Minibinder design against a Bet v I/Major latex protein domain-containing protein from Aristolochia

Target sequence: MHGHLVSDLEIRAPAERVWECYSTLELTDVVRHFLAPFVEKIDVVQGDGKAGTILDITFVEGTPGVRHYQEKFIVVDDATRVKTADAIQGGYHELGFALYRVTFQILDKDADSCIVKSTIDYEIDDDKASNASFVSTAVLDILGRAVEQHIAQKKLETAA

Starting binder: SEREETLIFILKIMILLLEYMIDMSENEIRAIEDKEDFTEKDEKRIERLEKAIERFENKIPMLRELLDEIRRERRRRDRDRDRDRDRDR

This is the structural model for those sequences.
């Protein structure tokens, strides 16, 4: 079974600044600071945030569905502002996903705003298709709001 | 203040994450209920998920009340500041 989910989220920050956050390990700092109630830890197994980076992600105890997985950054392209990461190990595989791929694209809107397009592409074994109910862009939108807040706070710190 | 703005944001994110956790817990319950070989372990897992959902649902109004209290306290301080400024003119 194949699936494709998309969410467009408007962020009140310039596209270039938002892309800087998504295309580097700054994004892991955002997760550690704002999503700590949900994410127990993120370890950088290898890489510096560019393509080839591997993250090891552990969610808090009691999390339904996926408790732990590793993801690998397949594409981090500054020209298109596209980042793609694949689950390569852990909970998504255990639930029957042959592909679990998240794509972020940062699209222009105004000088002080942009759109974060979050896409999930997945392939799941037909006999485990009910586990597709764990696929949701909601956490990706929450991450986008955390990035928005992070950038706003950094702006105030430098203006002081 | 900046500390207050951060707290407000964190409380809002906690509410969103609780709603997400409820949604995923409900999805897991449905996935378990769709099994052909439903076991006693599965039944116990559903019970734990149902209790977790109840805990998450009970926390949301508590967090909303805390947000409302912070907002009311800010408005009170803003009014006091405006009153003091007017008196000093």
């Amino acid at each position: 079974m194949h699936g494709h989910l998309v969410s467009d989220l408007e962020i009140r920050a310039p596209a270039e600044r938002v892309w800087e956050c998504y295309s580097t390990l700054e994004l892991t700092d955002v997760v550690r600071h704002f999503l700590a109630p949900f994410v127990e830890k993120i370890d950088v197994v290898q890489g510096d945030g560019k393509a080839g980076t591997i993250l090891d992600i552990t969610f808090v105890e009691g999390t339904p569905g996926v408790r732990h997985y590793q993801e690998k950054f397949i594409v981090v392209d500054d020209a298109t502002r596209v980042k793609t990461a694949d689950a390569i190990q852990g909970g998504y595989h255990e639930l029957g996903f042959a592909l679990y791929r998240v794509t972020f694209q940062i699209l222009d809107k105004d000088a002080d705003s942009c759109i974060v397009k979050s896409t999930i592409d997945y392939e799941i074994d037909d006999d485990k298709a009910s586990n597709a109910s764990f696929v949701s862009t909601a956490v990706l939108d929450i991450l986008g709001r955390a990035v928005e807040q992070h950038i706003a706070q950094k702006k105030l710190e430098t203006a002081a | 203040s900046e500390r207050e703005e951060t707290l407000i944001f964190i409380l809002k994110i906690m509410i969103l994450l609780l709603e997400y956790m409820i949604d995923m817990s409900e999805n897991e319950i449905r996935a378990i209920e769709d099994k052909e070989d439903f076991t006693e372990k599965d039944e116990k897992r559903i019970e734990r998920l149902e209790k977790a959902i109840e805990r998450f649902e009970n926390k949301i109004p508590m967090l909303r009340e805390l947000l409302d209290e912070i907002r009311r306290e800010r408005r009170r301080r803003d009014r006091d500041r405006d009153r003091d400024r007017d008196r000093d003119r």

All structures and binding outcomes here were predicted by computation, and none came from an assay.

1. With I10→K and Y20→H, both in the binder's first helix, computed binding went up. I10 had no consistent partner, whereas K10 lay against target H33 and F34. H20 kept the tyrosine's contact with target V139 and added A138. Lysine's long stem may have suited the aromatic pair, and the smaller ring may have fitted the target helix better, but neither edit was tested alone. This candidate became the incumbent.

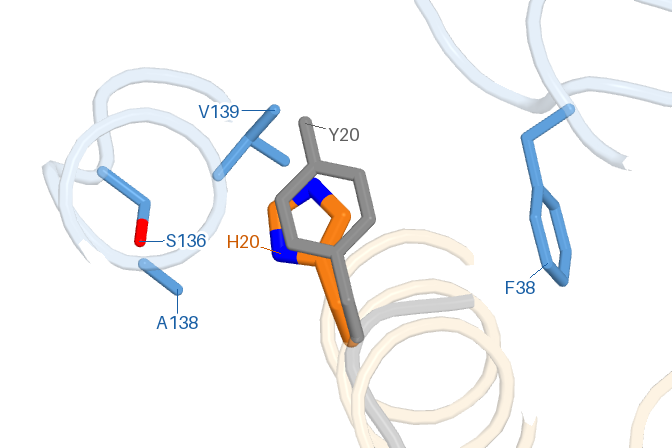
Y20→H near target F38, A138 and V139, with the old side chain gray, the new one orange and target residues blue. Here and below, any dashes link polar atoms that lie close in one sampled model; only those that persist from model to model count as bonds in the text.

2. M24→L and L49→Y were expected to reduce affinity sharply. L24 still met target P64 and F134, and position 49, in the second helix, only grazed P64 before and after. Nearby, binder N27 came away from target S133, and binder E28 lost its hydrogen bond to the target's G65 backbone. The branched leucine or bulky tyrosine may have shifted this end of the binder. Both were discarded.

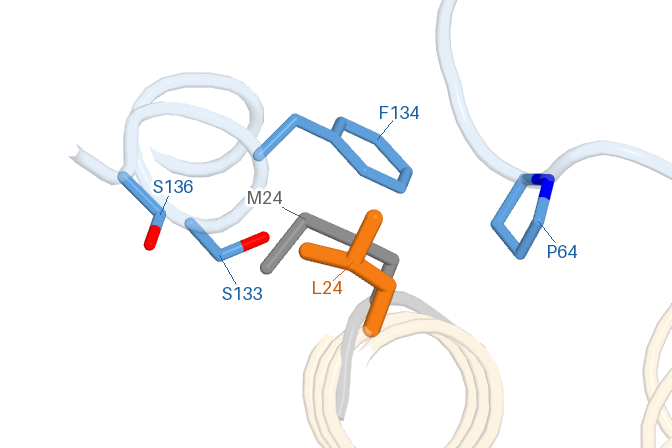
M24→L with target P64, S133 and F134.

3. E2→H, at the start of the first helix, left computed binding about level. The glutamate had sat near the like charge of target E157, while the histidine rested against target L156. Removing that apparent repulsion brought no clear benefit, perhaps because it lay at the edge of the interface. The incumbent stood.

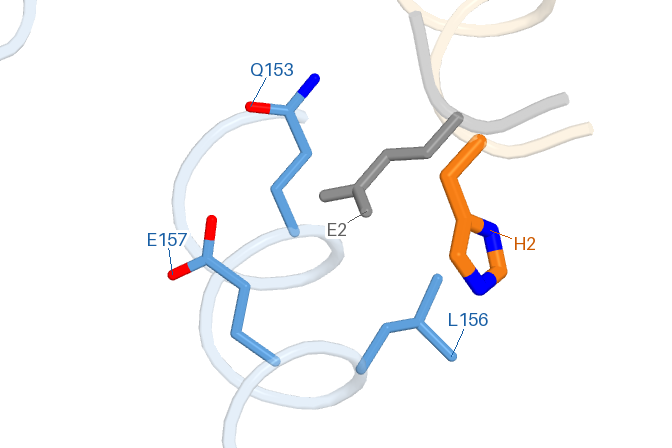
E2→H beside target Q153, L156 and E157.

4. Computed binding went down with M21→L and S25→A. In the first helix, M21 had spanned target F38, T63 and P64; the shorter leucine missed T63, and A25 only brushed the P64 that serine had touched. Binder F56 reached P64, but binder M24 left it, and N27 lost its hydrogen bond to target S133. The pair probably loosened the fit around the target's P64 loop, and it was dropped.

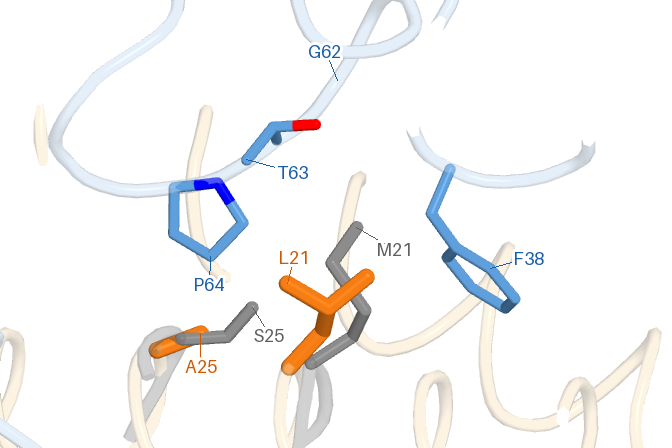
M21→L and S25→A with target F38, G62, T63 and P64.

5. The candidate carrying T6→Y and K10→E was expected to reduce affinity. T6, early in the first helix, had hydrogen-bonded to target Q153, and the tyrosine merely leaned on it. E10 stayed against target F34 and formed a hydrogen bond to H33. Losing the Q153 bond or reversing the charge at position 10 could have been responsible. Neither edit was kept.

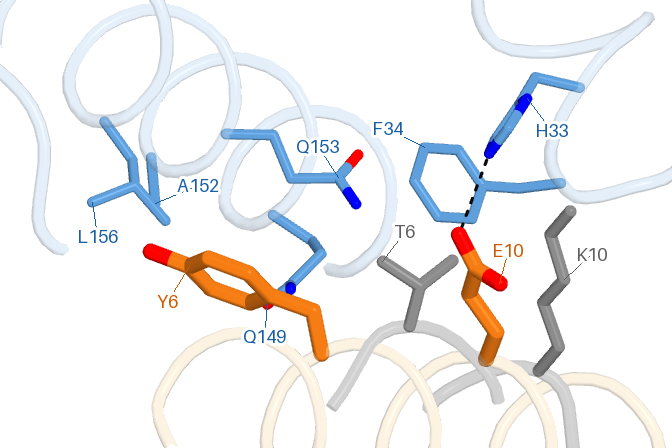
T6→Y and K10→E with target H33, F34, Q149 and Q153.

6. At the same positions, T6→D and K10→L sent computed binding down. D6 preserved a hydrogen bond to target Q153, so that bond was not enough to protect the candidate. L10 touched target F34 but not H33, and binder L18 lost its contact with target F38. The contacts did not identify which edit was costly, and the incumbent was retained.

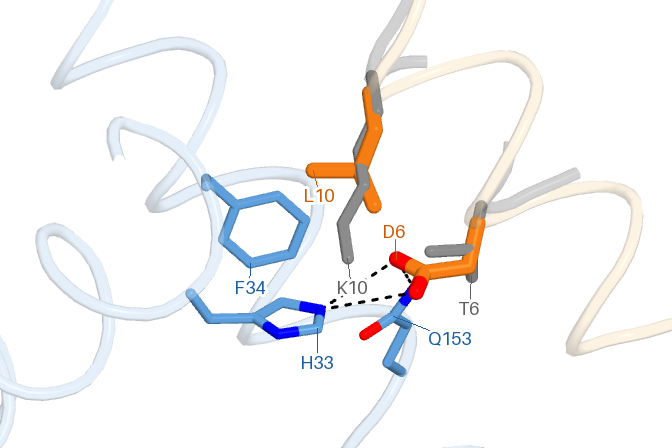
T6→D and K10→L with target H33, F34 and Q153.

7. M14→F with N27→M made little difference to computed binding. Midway along the first helix, M14 had covered target P37 and F38, while the phenylalanine met only P37. Farther along, M27 gave up asparagine's hydrogen bond to the target's S133 backbone and hardly reached that residue. Binder L17 gained target L35, though other neighbors lost contacts. The S133 bond thus appeared dispensable in this setting. The edits were not adopted.

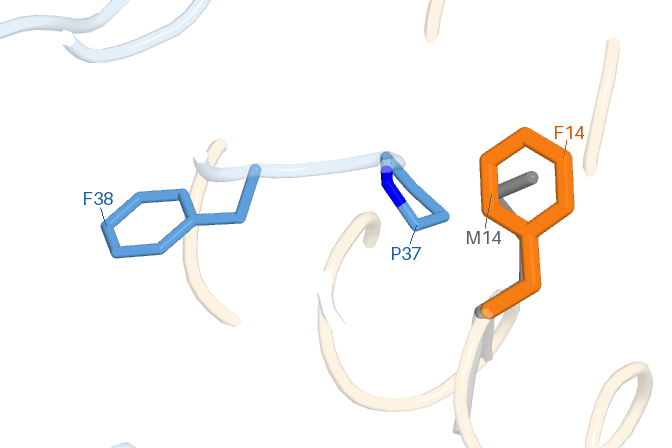
M14→F next to target P37 and F38.

8. For E28→L and A31→T, late in the first helix, expected affinity was essentially unchanged. L28 could not make glutamate's hydrogen bond to the target's G65 backbone, but it kept F134 and added P64. T31 stayed against target S130, as alanine had, and hydrogen-bonded to S133. These gains may have balanced the lost bond. The incumbent remained.

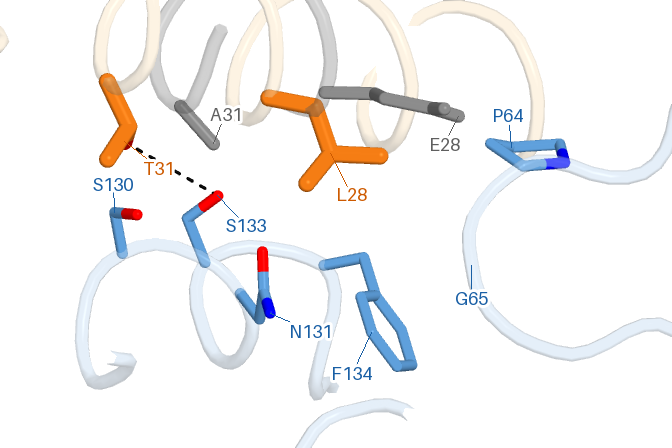
E28→L and A31→T with target P64, G65, S130, S133 and F134.

9. Computed binding went down steeply with L17→R and E28→K. L17, central to the first helix, had bridged target F38 and I142. The arginine kept F38 and hydrogen-bonded to the target's P37 backbone, but it lost I142, as did binder I13. K28 retained target F134 without the bond to G65. A charge in the hydrophobic center was the likelier problem, since candidate 8 had tolerated losing the G65 bond, although lysine may also have contributed. Both edits were rejected.

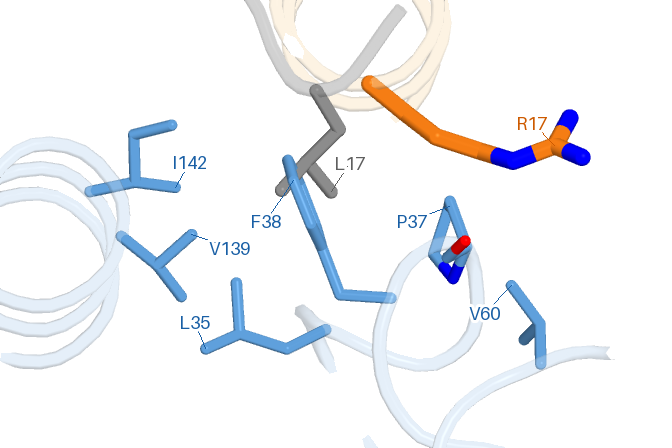
L17→R among target P37, F38, V139 and I142.

10. K10→M alone produced no appreciable change in computed binding. The methionine lay along target F34 but lacked lysine's contact with H33. This suggested that neither that contact nor the positive charge was essential, and that a long, flexible side chain against F34 sufficed. The incumbent kept K10.

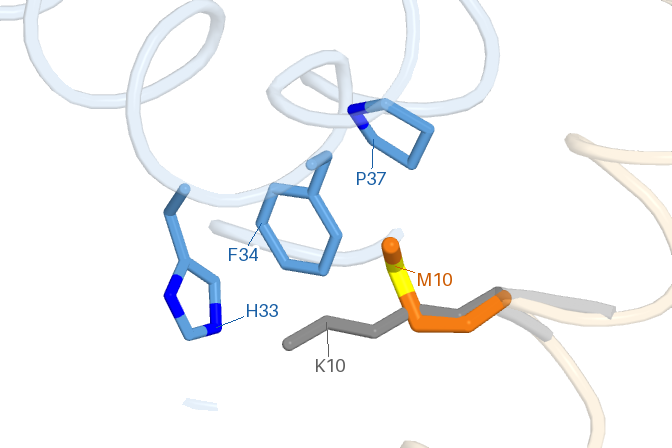
K10→M with target H33, F34 and P37.

11. Together, L16→E and M21→R were expected to enhance affinity. In the middle of the first helix, E16 maintained leucine's contact with target I142 and added a salt bridge to R145. R21 stayed against target F38 and traded methionine's contacts with T63 and P64 for a hydrogen bond to the G62 backbone. Binder I13 also gained target F34. Each new side chain offered a carbon stem to a hydrophobic residue and a charged tip to a polar partner, which plausibly suited the border of the patch. Their separate contributions were unresolved, and both entered the new incumbent.

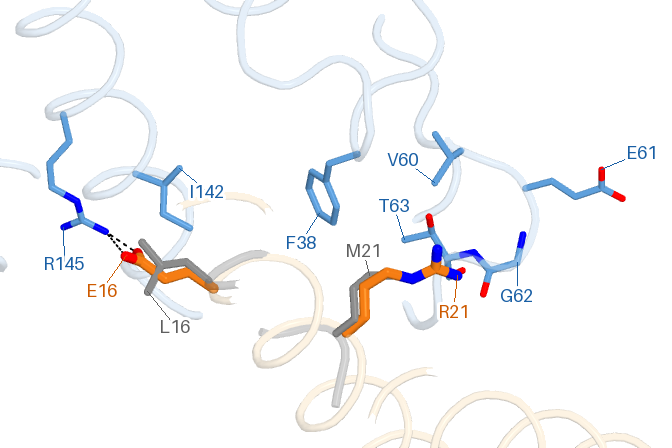
L16→E and M21→R with target F38, G62, I142 and R145.

12. Computed binding went up with the single edit A31→I. In the incumbent, this alanine near the end of the first helix had only skimmed target N131. Isoleucine reached S130, N131 and F134 on the facing target helix, probably filling space that a methyl group left open. The smaller, more polar threonine in candidate 8 had not reached F134. This candidate took over as the incumbent.

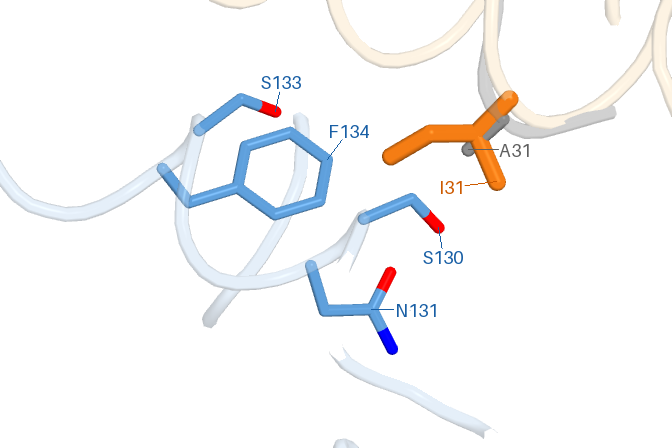
A31→I with target S130, N131, S133 and F134.

13. F9→H and L17→F lowered computed binding. From the first helix, F9 had nestled among target F34, R145, A146 and Q149, and the histidine retained only Q149. F17 added target L35 and V139 to leucine's F38 and I142, but binder I13 moved off F34 and I142 toward R145 and A146. The smaller, polar ring at position 9 may have filled its site poorly, or the larger ring at 17 may have displaced its neighbors. Neither was carried forward.

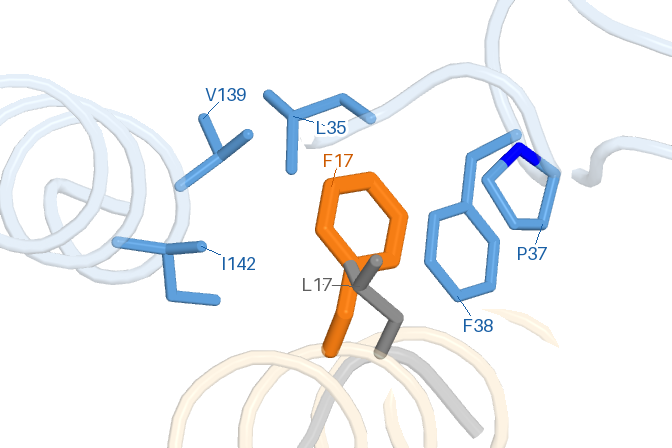
L17→F among target L35, F38, V139 and I142.

14. Affinity was expected to fall with K10→Y and E28→S. Y10 kept lysine's contact with target F34 and hydrogen-bonded to H33. The short S28 still touched target F134 but lost both P64 and the hydrogen bond to G65. Unlike leucine in candidate 8, serine offered the loop nothing in place of that bond, which may have explained the decline, though the tyrosine could not be excluded. The incumbent was unchanged.

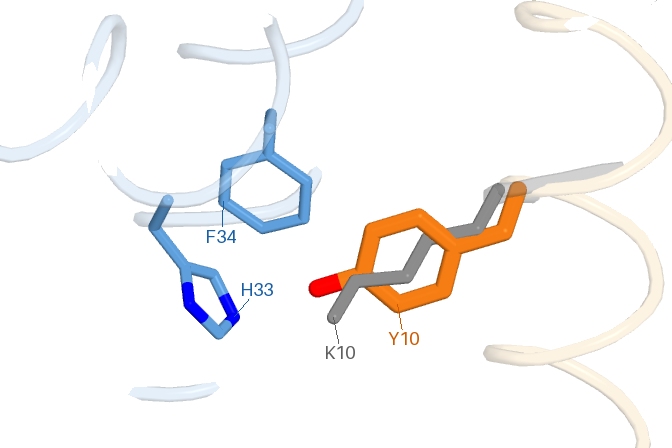
K10→Y beside target H33 and F34.

15. After H20→V, computed binding held roughly steady. Valine met the same target residues as histidine, F38 and V139, so a ring appeared unnecessary here. Binder M24 shifted from target F134 to F38, while binder I13 lost F34 and E28 lost its G65 bond, all without a clear net cost. H20 stayed in the incumbent.

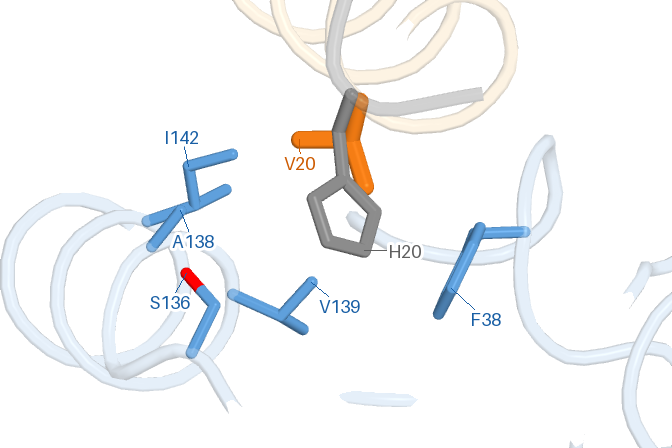
H20→V with target F38, A138, V139 and I142.

16. K10→F and R21→I neither enhanced nor reduced expected affinity to a clear degree. F10 met target H33 and F34, as lysine had. I21 kept target F38 and exchanged arginine's G62 hydrogen bond for contact with P64. Binder M14 and L18 also gained F38, although H20 left it. Added hydrophobic contact may have offset the lost bond. The pair was not taken up.

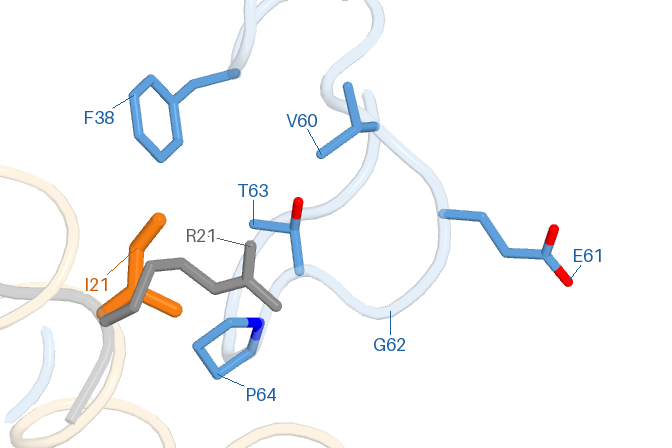
R21→I with target F38, G62, T63 and P64.

17. With E2→Q and I13→Y, computed binding went down. Q2 remained against target L156 and removed the like charge near E157. Y13, in the first helix, kept isoleucine's contacts with target F34 and I142 and hydrogen-bonded to the F34 backbone. Meanwhile, binder K10 lost target H33 and H20 lost F38, though M14 and L18 gained F38. Because replacing E2 had been neutral in candidate 3, the bulky tyrosine was the likelier cause. Both edits were set aside.

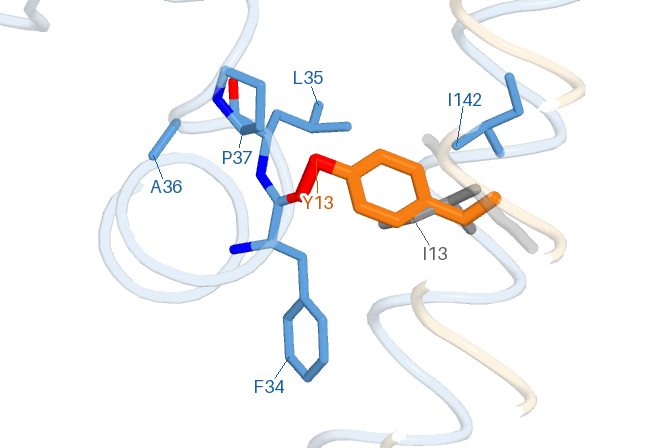
I13→Y with target F34, P37 and I142.

The best design overall was candidate 12, which carried I10→K, L16→E, Y20→H, M21→R and A31→I. Its computed binding was far above that of the starting binder, and its interface was predicted with confidence.

Final binder: SEREETLIFKLKIMIELLEHRIDMSENEIRIIEDKEDFTEKDEKRIERLEKAIERFENKIPMLRELLDEIRRERRRRDRDRDRDRDRDR

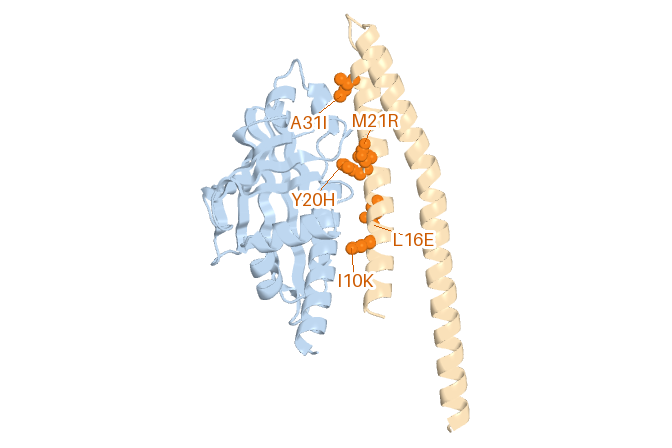
The final complex, with the target pale blue, the binder pale orange and side chains that differ from the start shown as orange spheres.

The predictions favored a single helical face with a hydrophobic center: binder F9 among target F34, R145, A146 and Q149, I13 against F34 and I142, and L17 between F38 and I142. Toward the far end they favored M24 against target P64 and F134, with a substantial hydrophobic side chain at position 31 reaching S130, N131 and F134. Isoleucine there was the only gain in computed binding traced to one edit.

Along the borders, the favored design had T6 hydrogen-bonded to target Q153, glutamate at 16 paired with R145, and arginine at 21 reaching the G62 backbone. Position 10 accepted lysine or methionine against target F34, and position 20 accepted histidine or valine against V139. Phenylalanine at 10 with isoleucine at 21 was also tolerated. Position 28 appeared to need a side chain that engaged the target's P64–G65 loop, as glutamate and leucine did.

The predictions argued against a charge at 17, larger rings at 13 or 17, histidine at 9, tyrosine or aspartate at 6, leucine at 21 or 24, and lysine or serine at 28. Each of these was tested alongside another edit, so the warnings remained provisional. A new hydrogen bond near target H33, F34 or P37 was no assurance of better computed binding, and removing the like charge near target E157 brought no predicted gain.